# Redesigning a minibinder against a bacterial RNA polymerase sigma factor

Target, a bacterial RNA polymerase sigma factor: MVAIVDPDEDLVRRVGQGDPAAAQTLVSRKLPRILSLAQRMLGDAVEAEDVAQETMLKAWRQAPRWTPGKARFDTWLHRVALNLCYDRLRRRREIPTDTPPDRPDEGPAPDRGLLAAETGVRVTAALKRLPDRQREAIVLCHYQELSNIDAAALMEISVEALESLLSRGRRALRLALSDIGPGSIRGDGR

Starting binder: SREELLQQARLNEDPIRIVARLITAFADSAANSGGDEGEREAARARTAIEVYPGHRRDYAETLRRL

Predicted starting complex, target first:
């Protein structure tokens, strides 16, 4: 069996040895993707930061014990973040605390203007209305750019089931965002 | 371009916030844990303290280029 090539193997080893420069690099490399994943899954910036912080904390604790050769570190990291997202989504359904917040004052969107910020809000709302597994499929394949094979493995489903989730999720987003045009959610297969 | 630098500045701001939270989390865990686990958490807190200025330097460099 050919060993799995993991671009993070050396970085994770050095983080596990207590190297601060490696730890800084791990945060710079991984945090934006994990924040984006959590924001897309949860639709709440405060909860997304909580997930990202806990994900990075777990990564830091795991690095000294990381065993290379079986799975990529990035795959494990995505699974940690997704599990934390699902813990929060499950709590919302058990105790309905998900009042659709009026988003606080939008942060500045200086380069894209108010229309771009409004478009981002609408995409977030549309993702939030998807069934959880459809949203996850879209987030992994479109926004995180994982292959269908890798996303299906993370989701513990067949590639065929993943493709069905993507098809349904993309259709729902297309309908919800029809007045914006397909470029806003690029990669939906139209 | 200016737009790319502004986006980079935002990306560098997030690590500053998250690392600050990690410092507190590791320090609190160290205070609440005993023995070897407490020492490992304290070492993680110290590493996070060393990491923090690096992210601040990256942020400052991006802003200076604007």
């Amino acid at each position: 069996m050919v060993a799995i090539v993991d671009p993070d193997e050396d970085l994770v080893r050095r983080v596990g040895q207590g190297d601060p420069a490696a730890a800084q690099t791990l945060v710079s490399r991984k945090l934006p993707r994990i924040l984006s994943l959590a924001q897309r899954m949860l639709g709440d910036a405060v909860e997304a930061e909580d997930v990202a912080q806990e994900t990075m904390l777990k990564a830091w604790r795991q690095a000294p014990r990381w065993t290379p050769g079986k799975a990529r570190f990035d795959t494990w990291l995505h699974r940690v973040a997704l599990n934390l997202c699902y813990d929060r989504l499950r709590r919302r359904r058990e105790i309905p605390t998900d009042t659709p917040p009026d988003r606080p004052d939008e942060g500045p969107a200086p380069d894209r203007g108010l229309l771009a910020a409004e478009t981002g809000v609408r995409v977030t709302a549309a993702l939030k209305r998807l069934p959880d597994r459809q949203r996850e499929a879209i987030v992994l394949c479109h926004y995180q750019e994982l292959s269908n094979i890798d996303a299906a493995a993370l989701m513990e489903i067949s590639v065929e089931a993943l493709e069905s989730l993507l098809s349904r999720g993309r259709r729902a987003l297309r309908l919800a965002l029809s007045d914006i045009g397909p470029g806003s959610i690029r990669g939906d297969g139209r | 371009s200016r737009e790319e630098l502004l986006q980079q500045a935002r990306l560098n701001e997030d690590p500053i916030r998250i690392v600050a939270r990690l410092i507190t989390a590791f320090a609190d865990s160290a205070a609440n844990s005993g023995g070897d686990e407490g020492e490992r958490e304290a070492a993680r807190a110290r590493t996070a303290i060393e990491v923090y200025p690096g992210h601040r330097r990256d942020y400052a460099e991006t802003l200076r280029r604007l």

Every structure and effect described here was predicted by computation, and none rests on measurement.

## Asn12Leu

In simulations, the Asn12Leu variant was predicted to bind more favorably than the starting design. Neither side chain, on the binder's first helix, kept a steady contact with the target, although binder Leu22 now reached target Gln53. Perhaps leucine's greater liking for helices helped. This variant became the reference, our name for the best design so far.

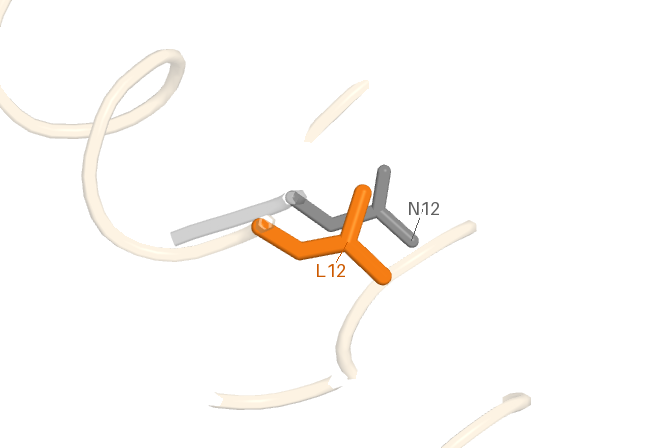
Asn12Leu, with the old side chain in gray, the new in orange, and no target residue (blue in the close-ups) near enough to draw. In every panel, a dashed line is a polar contact in that particular model; the text counts only contacts that most of the models share.

## Asp14Pro

Next to the reference, the Asp14Pro variant was predicted to bind worse. In the first helix, aspartate had touched target Leu35 and sat near the like charge of target Glu49. Proline touched both without that repulsion, but binder Arg21 lost its salt bridge to Glu49, and two hydrophobic contacts elsewhere disappeared. The rigid ring may have disturbed the local fit.

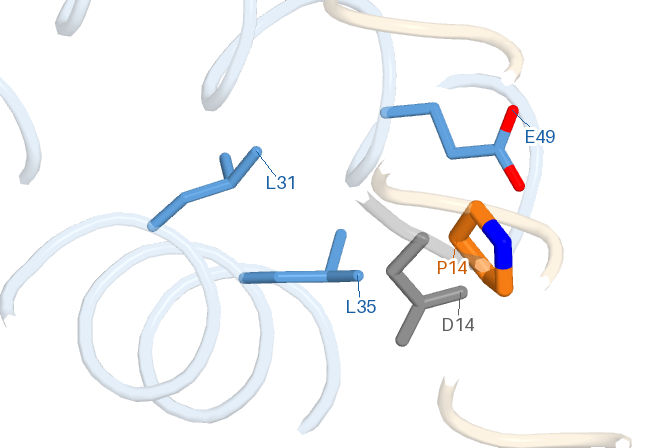
Asp14Pro beside target Leu31, Leu35 and Glu49.

## Asp14Met

Asp14Met weakened predicted binding. Methionine also removed the charge, and it lay against target Leu31, Pro32 and Leu35. That looks attractive, so the contacts leave the loss unexplained. We kept Asp14.

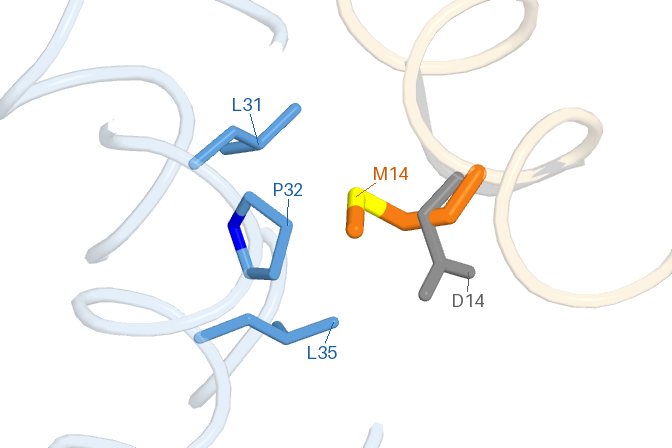
Asp14Met beside target Leu31, Pro32 and Leu35.

## Thr47Lys

With Thr47Lys, in the binder's second helix, predicted affinity fell sharply. Threonine had rested against target Pro20 and Trp60; with lysine, the complex could not be modelled reliably. A positive charge may be hard to accommodate beside these largely nonpolar rings.

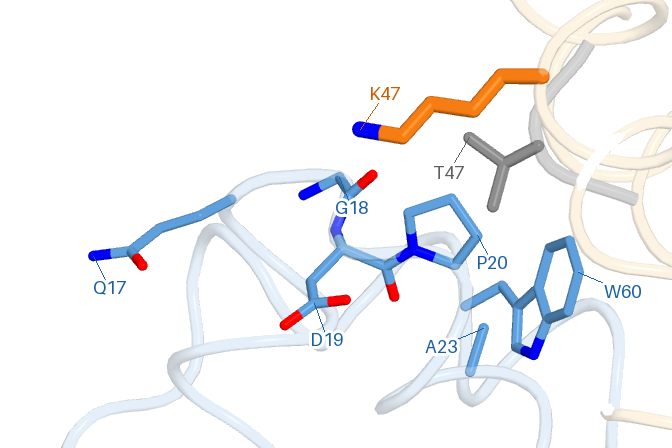
Thr47Lys laid onto the earlier design's pose, near target Gly18, Asp19, Pro20, Ala23 and Trp60.

## Arg21Tyr

In the modelled complex, the Arg21Tyr variant bound about as favorably as the reference. From the first helix, arginine had formed salt bridges with target Glu49 and Asp50 and touched Gln53. Tyrosine gave up both bridges but met target Gln53 and Leu57, so the charge appeared dispensable. A tie left the reference unchanged.

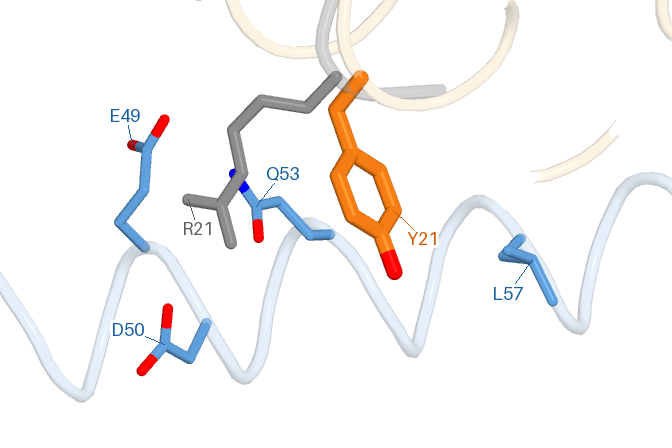
Arg21Tyr beside target Glu49, Asp50, Gln53 and Leu57.

## Leu22Thr

Compared with the reference, the Leu22Thr variant was predicted to bind far worse. This first-helix leucine had nestled against target Gln53, Met56 and Leu57, and the replacement left no dependable binding arrangement. Threonine, shorter and more polar, probably could not fill that mostly hydrophobic site.

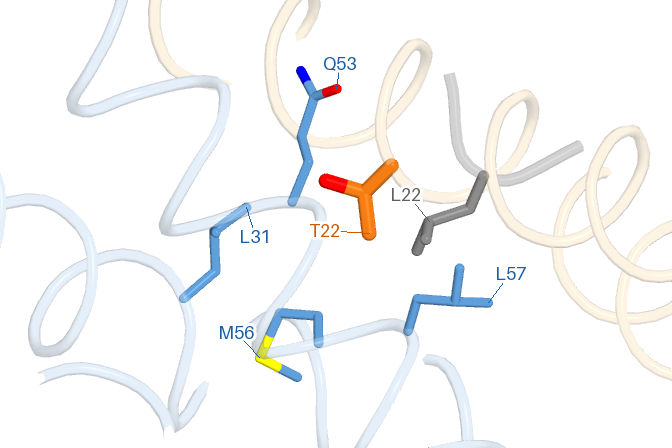
Leu22Thr beside target Leu31, Gln53, Met56 and Leu57.

## Thr47Met

Thr47Met had little effect on predicted binding. Methionine kept the contact with target Trp60 and exchanged Pro20 for Gly18, Asp19 and Ala23. Elsewhere, contacts shifted, and binder Val51 also let go of target Pro20. A long, uncharged side chain evidently fitted without net benefit, and Thr47 stayed.

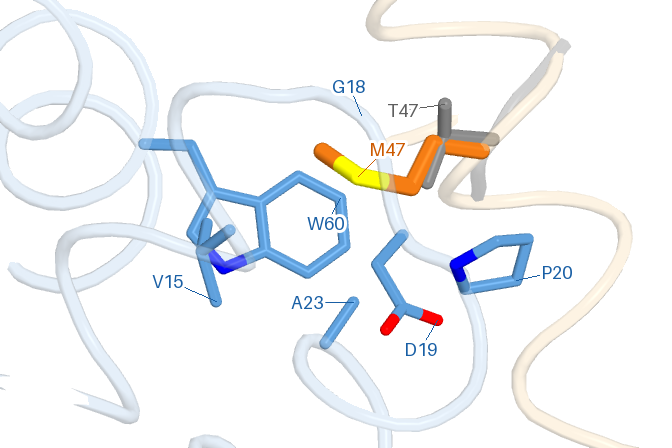
Thr47Met beside target Gly18, Asp19, Pro20, Ala23 and Trp60.

## Ala48Gly

When the binder carried Ala48Gly, its computed affinity dropped steeply. Alanine's methyl group had touched target Trp60 from the second helix, and glycine yielded no trustworthy complex. Glycine both removes that methyl and tends to loosen helices, and either could have mattered.

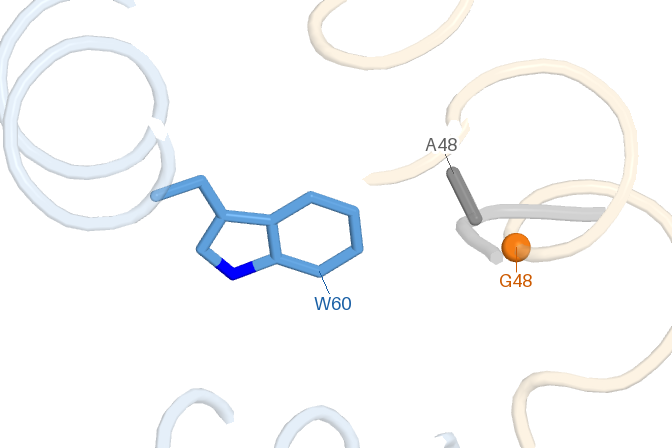
Ala48Gly laid onto the earlier design's pose, beside target Trp60.

## Leu22Tyr

In simulations, the Leu22Tyr variant was predicted to bind far less favorably than the reference. Where leucine had fitted against target Gln53, Met56 and Leu57, tyrosine left the binder's placement uncertain. Taken with threonine, this suggested a site needing a nonpolar side chain of about leucine's size.

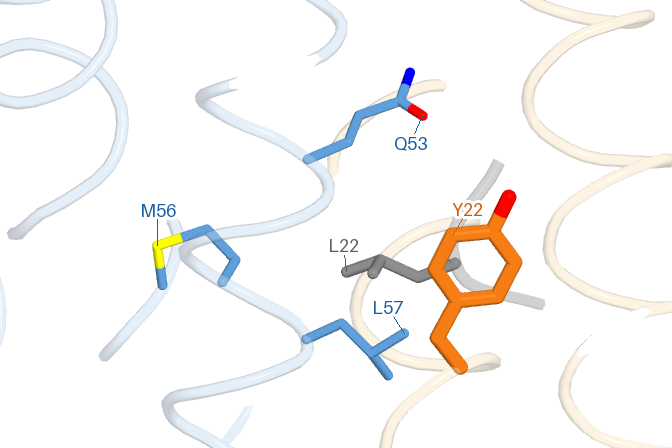
Leu22Tyr beside target Gln53, Met56 and Leu57.

## Arg21His

Against the reference, the Arg21His variant was predicted to bind worse. Histidine retained target Gln53 but lost the bridges to Glu49 and Asp50. Remember, though, that tyrosine had lost them too at no apparent cost, so the missing bridges alone could not account for this.

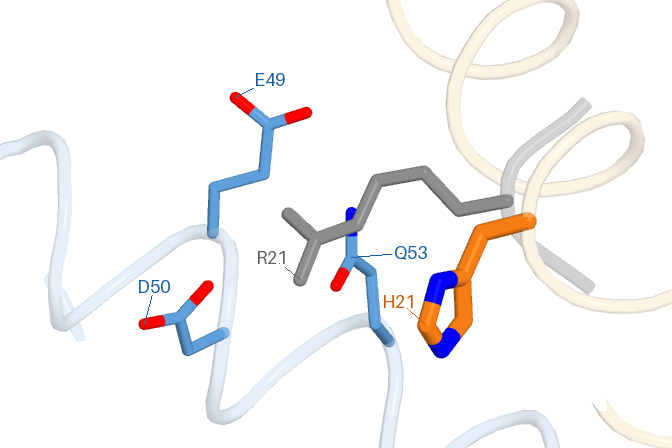
Arg21His beside target Glu49, Asp50 and Gln53.

## Arg21Ser

Arg21Ser left predicted binding about where it was. Serine, like histidine, touched only target Gln53. Apparently neither charge nor bulk was required, and the contacts did not reveal why histidine fared worse. Arg21 remained.

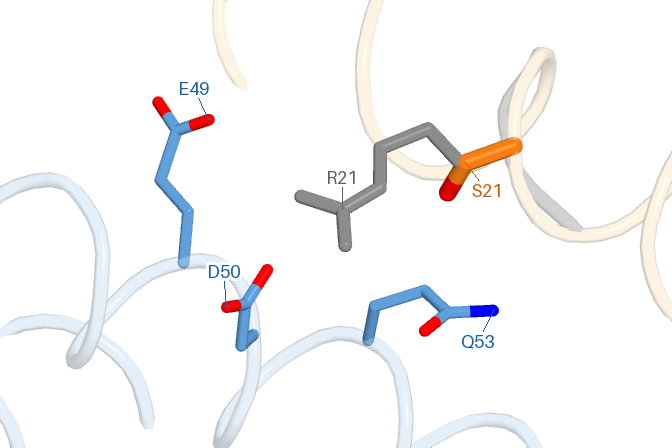
Arg21Ser beside target Glu49, Asp50 and Gln53.

## His55Phe

With His55Phe, in the second helix, predicted affinity rose. Both rings lay against target Gln24 and Val27, and the gain came even though binder Val51 lost touch with target Trp60. A wholly nonpolar ring plausibly suited the valine and the glutamine's carbon chain better. This became the reference, carrying Leu12 and Phe55.

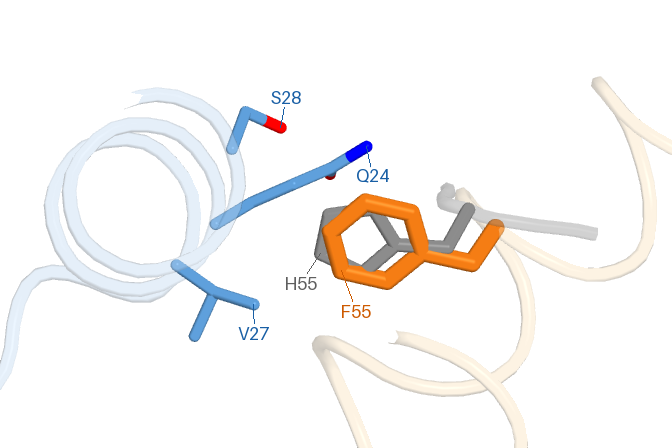
His55Phe beside target Gln24, Val27 and Ser28.

## Phe55Tyr

In the modelled complex, the Phe55Tyr variant bound much less favorably than the new reference. Tyrosine kept the contacts with target Gln24 and Val27, and added hydrogen bonds to the backbone of Gln24 and Ser28 and to the Ser28 side chain. Why the loss, then? The contacts do not say, though stripping water from the hydroxyl may have cost more than those bonds repaid.

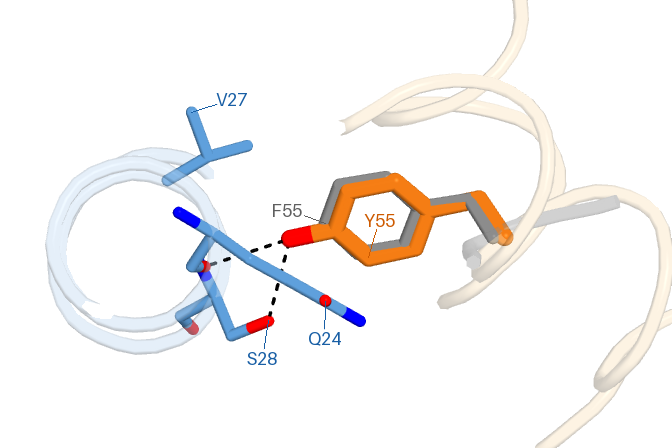
Phe55Tyr beside target Gln24, Val27 and Ser28.

## Asp58Glu

Next to the reference, the Asp58Glu variant was predicted to bind about equally well. By now this second-helix aspartate only grazed target Gln24, and the longer glutamate did no more. The position looked peripheral, and Asp58 stayed.

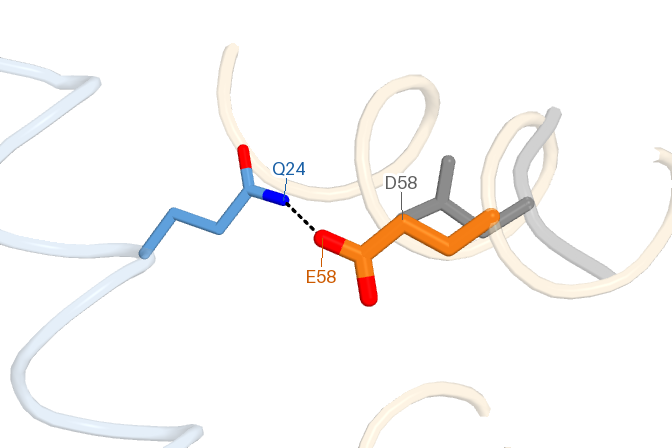
Asp58Glu beside target Gln24.

## Thr47Tyr

Thr47Tyr made little difference to predicted binding. Tyrosine kept target Pro20 and Trp60, spread over Val15, Gly18, Asp19 and Ala23, and hydrogen-bonded to the backbone of Val15 and Asp19. As with methionine, a wider footprint brought no advantage, so we kept threonine. The room here suggested that lysine's difficulty had been charge rather than size.

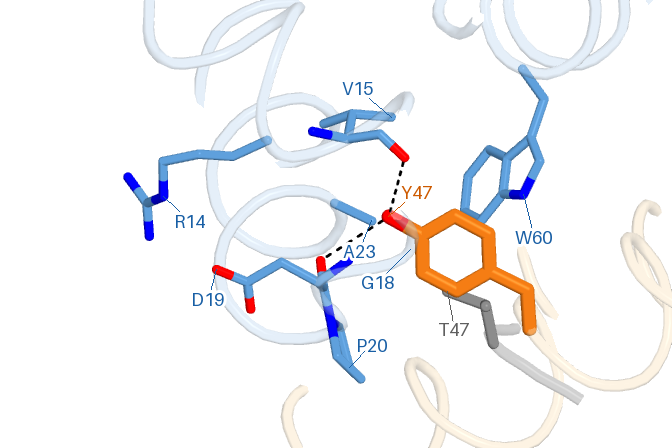
Thr47Tyr beside target Val15, Gly18, Asp19, Pro20, Ala23 and Trp60.

## Arg21Ile

Once Arg21Ile was introduced, computed affinity fell a long way. Isoleucine touched only target Gln53, the binder shifted on the target, and binder Leu22 lost target Met56. Since serine and tyrosine had managed without salt bridges, a likelier cause was isoleucine's branching near the backbone, which may have unsettled its neighbor.

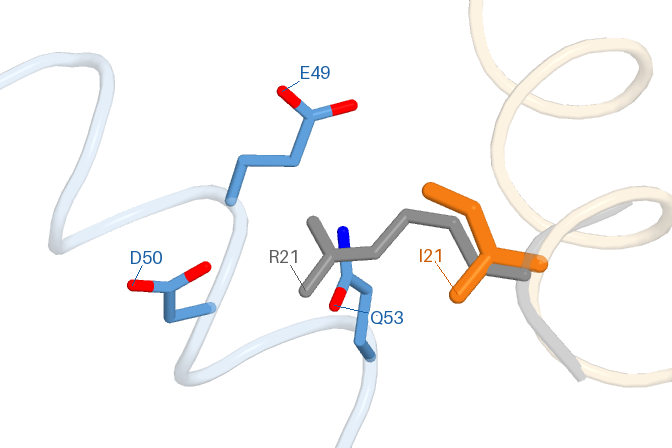
Arg21Ile beside target Glu49, Asp50 and Gln53.

## Pro15Thr

In simulations, the Pro15Thr variant was predicted to bind more favorably than the reference. Threonine touched target Leu31, just as proline had. Around it in the first helix, binder Leu11 reached target Pro32 and binder Ile18 reached target Leu35, while binder Val19 left target Val27. Removing proline's constraint may have let this stretch settle better. The variant became the reference.

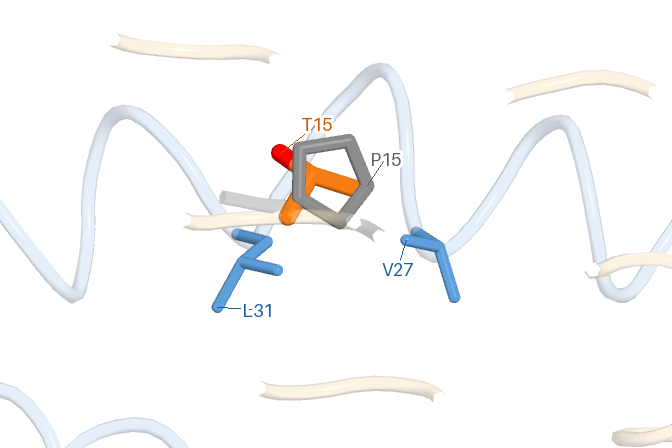
Pro15Thr beside target Val27 and Leu31.

## Thr15Ala

Beside that reference, the Thr15Ala variant was predicted to bind about as well. Alanine only brushed target Val27 and Leu31, and neighboring contacts were traded back and forth. This suggested that the earlier gain owed more to removing proline than to threonine itself. Thr15 was retained.

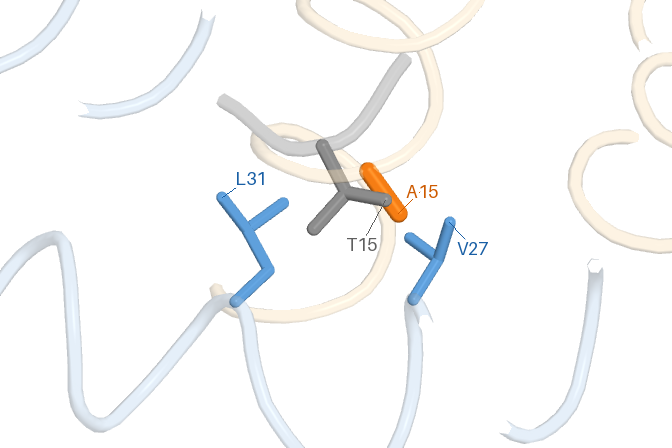
Thr15Ala beside target Val27 and Leu31.

## The final design and what the predictions favor

The best design combined Asn12Leu, His55Phe and Pro15Thr. It was predicted to bind far better than the starting binder, with a confidently modelled interface.

Final binder: SREELLQQARLLEDTIRIVARLITAFADSAANSGGDEGEREAARARTAIEVYPGFRRDYAETLRRL

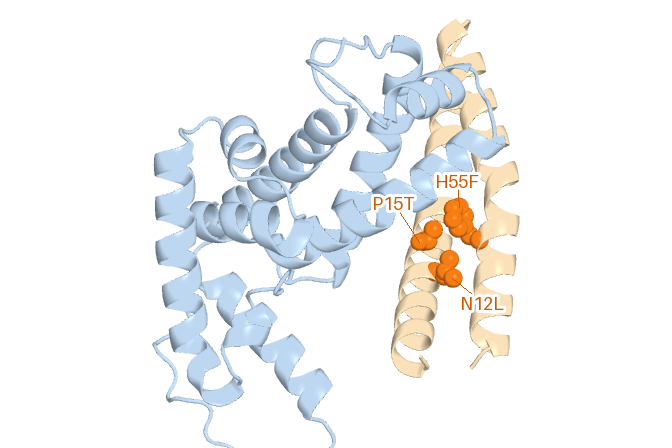
The whole final complex, with the target pale blue, the binder pale orange and the side chains that differ from the start as orange spheres.

So what did this target want? The predictions favored closely fitted nonpolar side chains against its helices. Binder Leu22 met target Gln53, Met56, Leu57 and Trp60, and neither a smaller polar residue nor a large aromatic one could stand in for it. Binder Phe55 suited target Gln24 and Val27 better than either more polar ring. Binder Ile18, Phe26 and Val51 extended this surface, while binder Arg17 and Glu41 paired with target Glu49 and Arg61, though none of those five positions was varied.

Near target Trp60, the models favored an uncharged side chain at binder position 47, small or large, and alanine over glycine at 48. In the first helix, they preferred leucine to asparagine at 12, aspartate to proline or methionine at 14, and a small residue other than proline at 15. Position 21 accepted arginine, tyrosine or serine, and 58 took either acid.

The predictions argued against lysine at 47, glycine at 48, threonine or tyrosine at 22, tyrosine at 55, and histidine or especially isoleucine at 21. They also warned against judging a replacement by added contacts or hydrogen bonds alone, since these repeatedly appeared without any gain in predicted binding.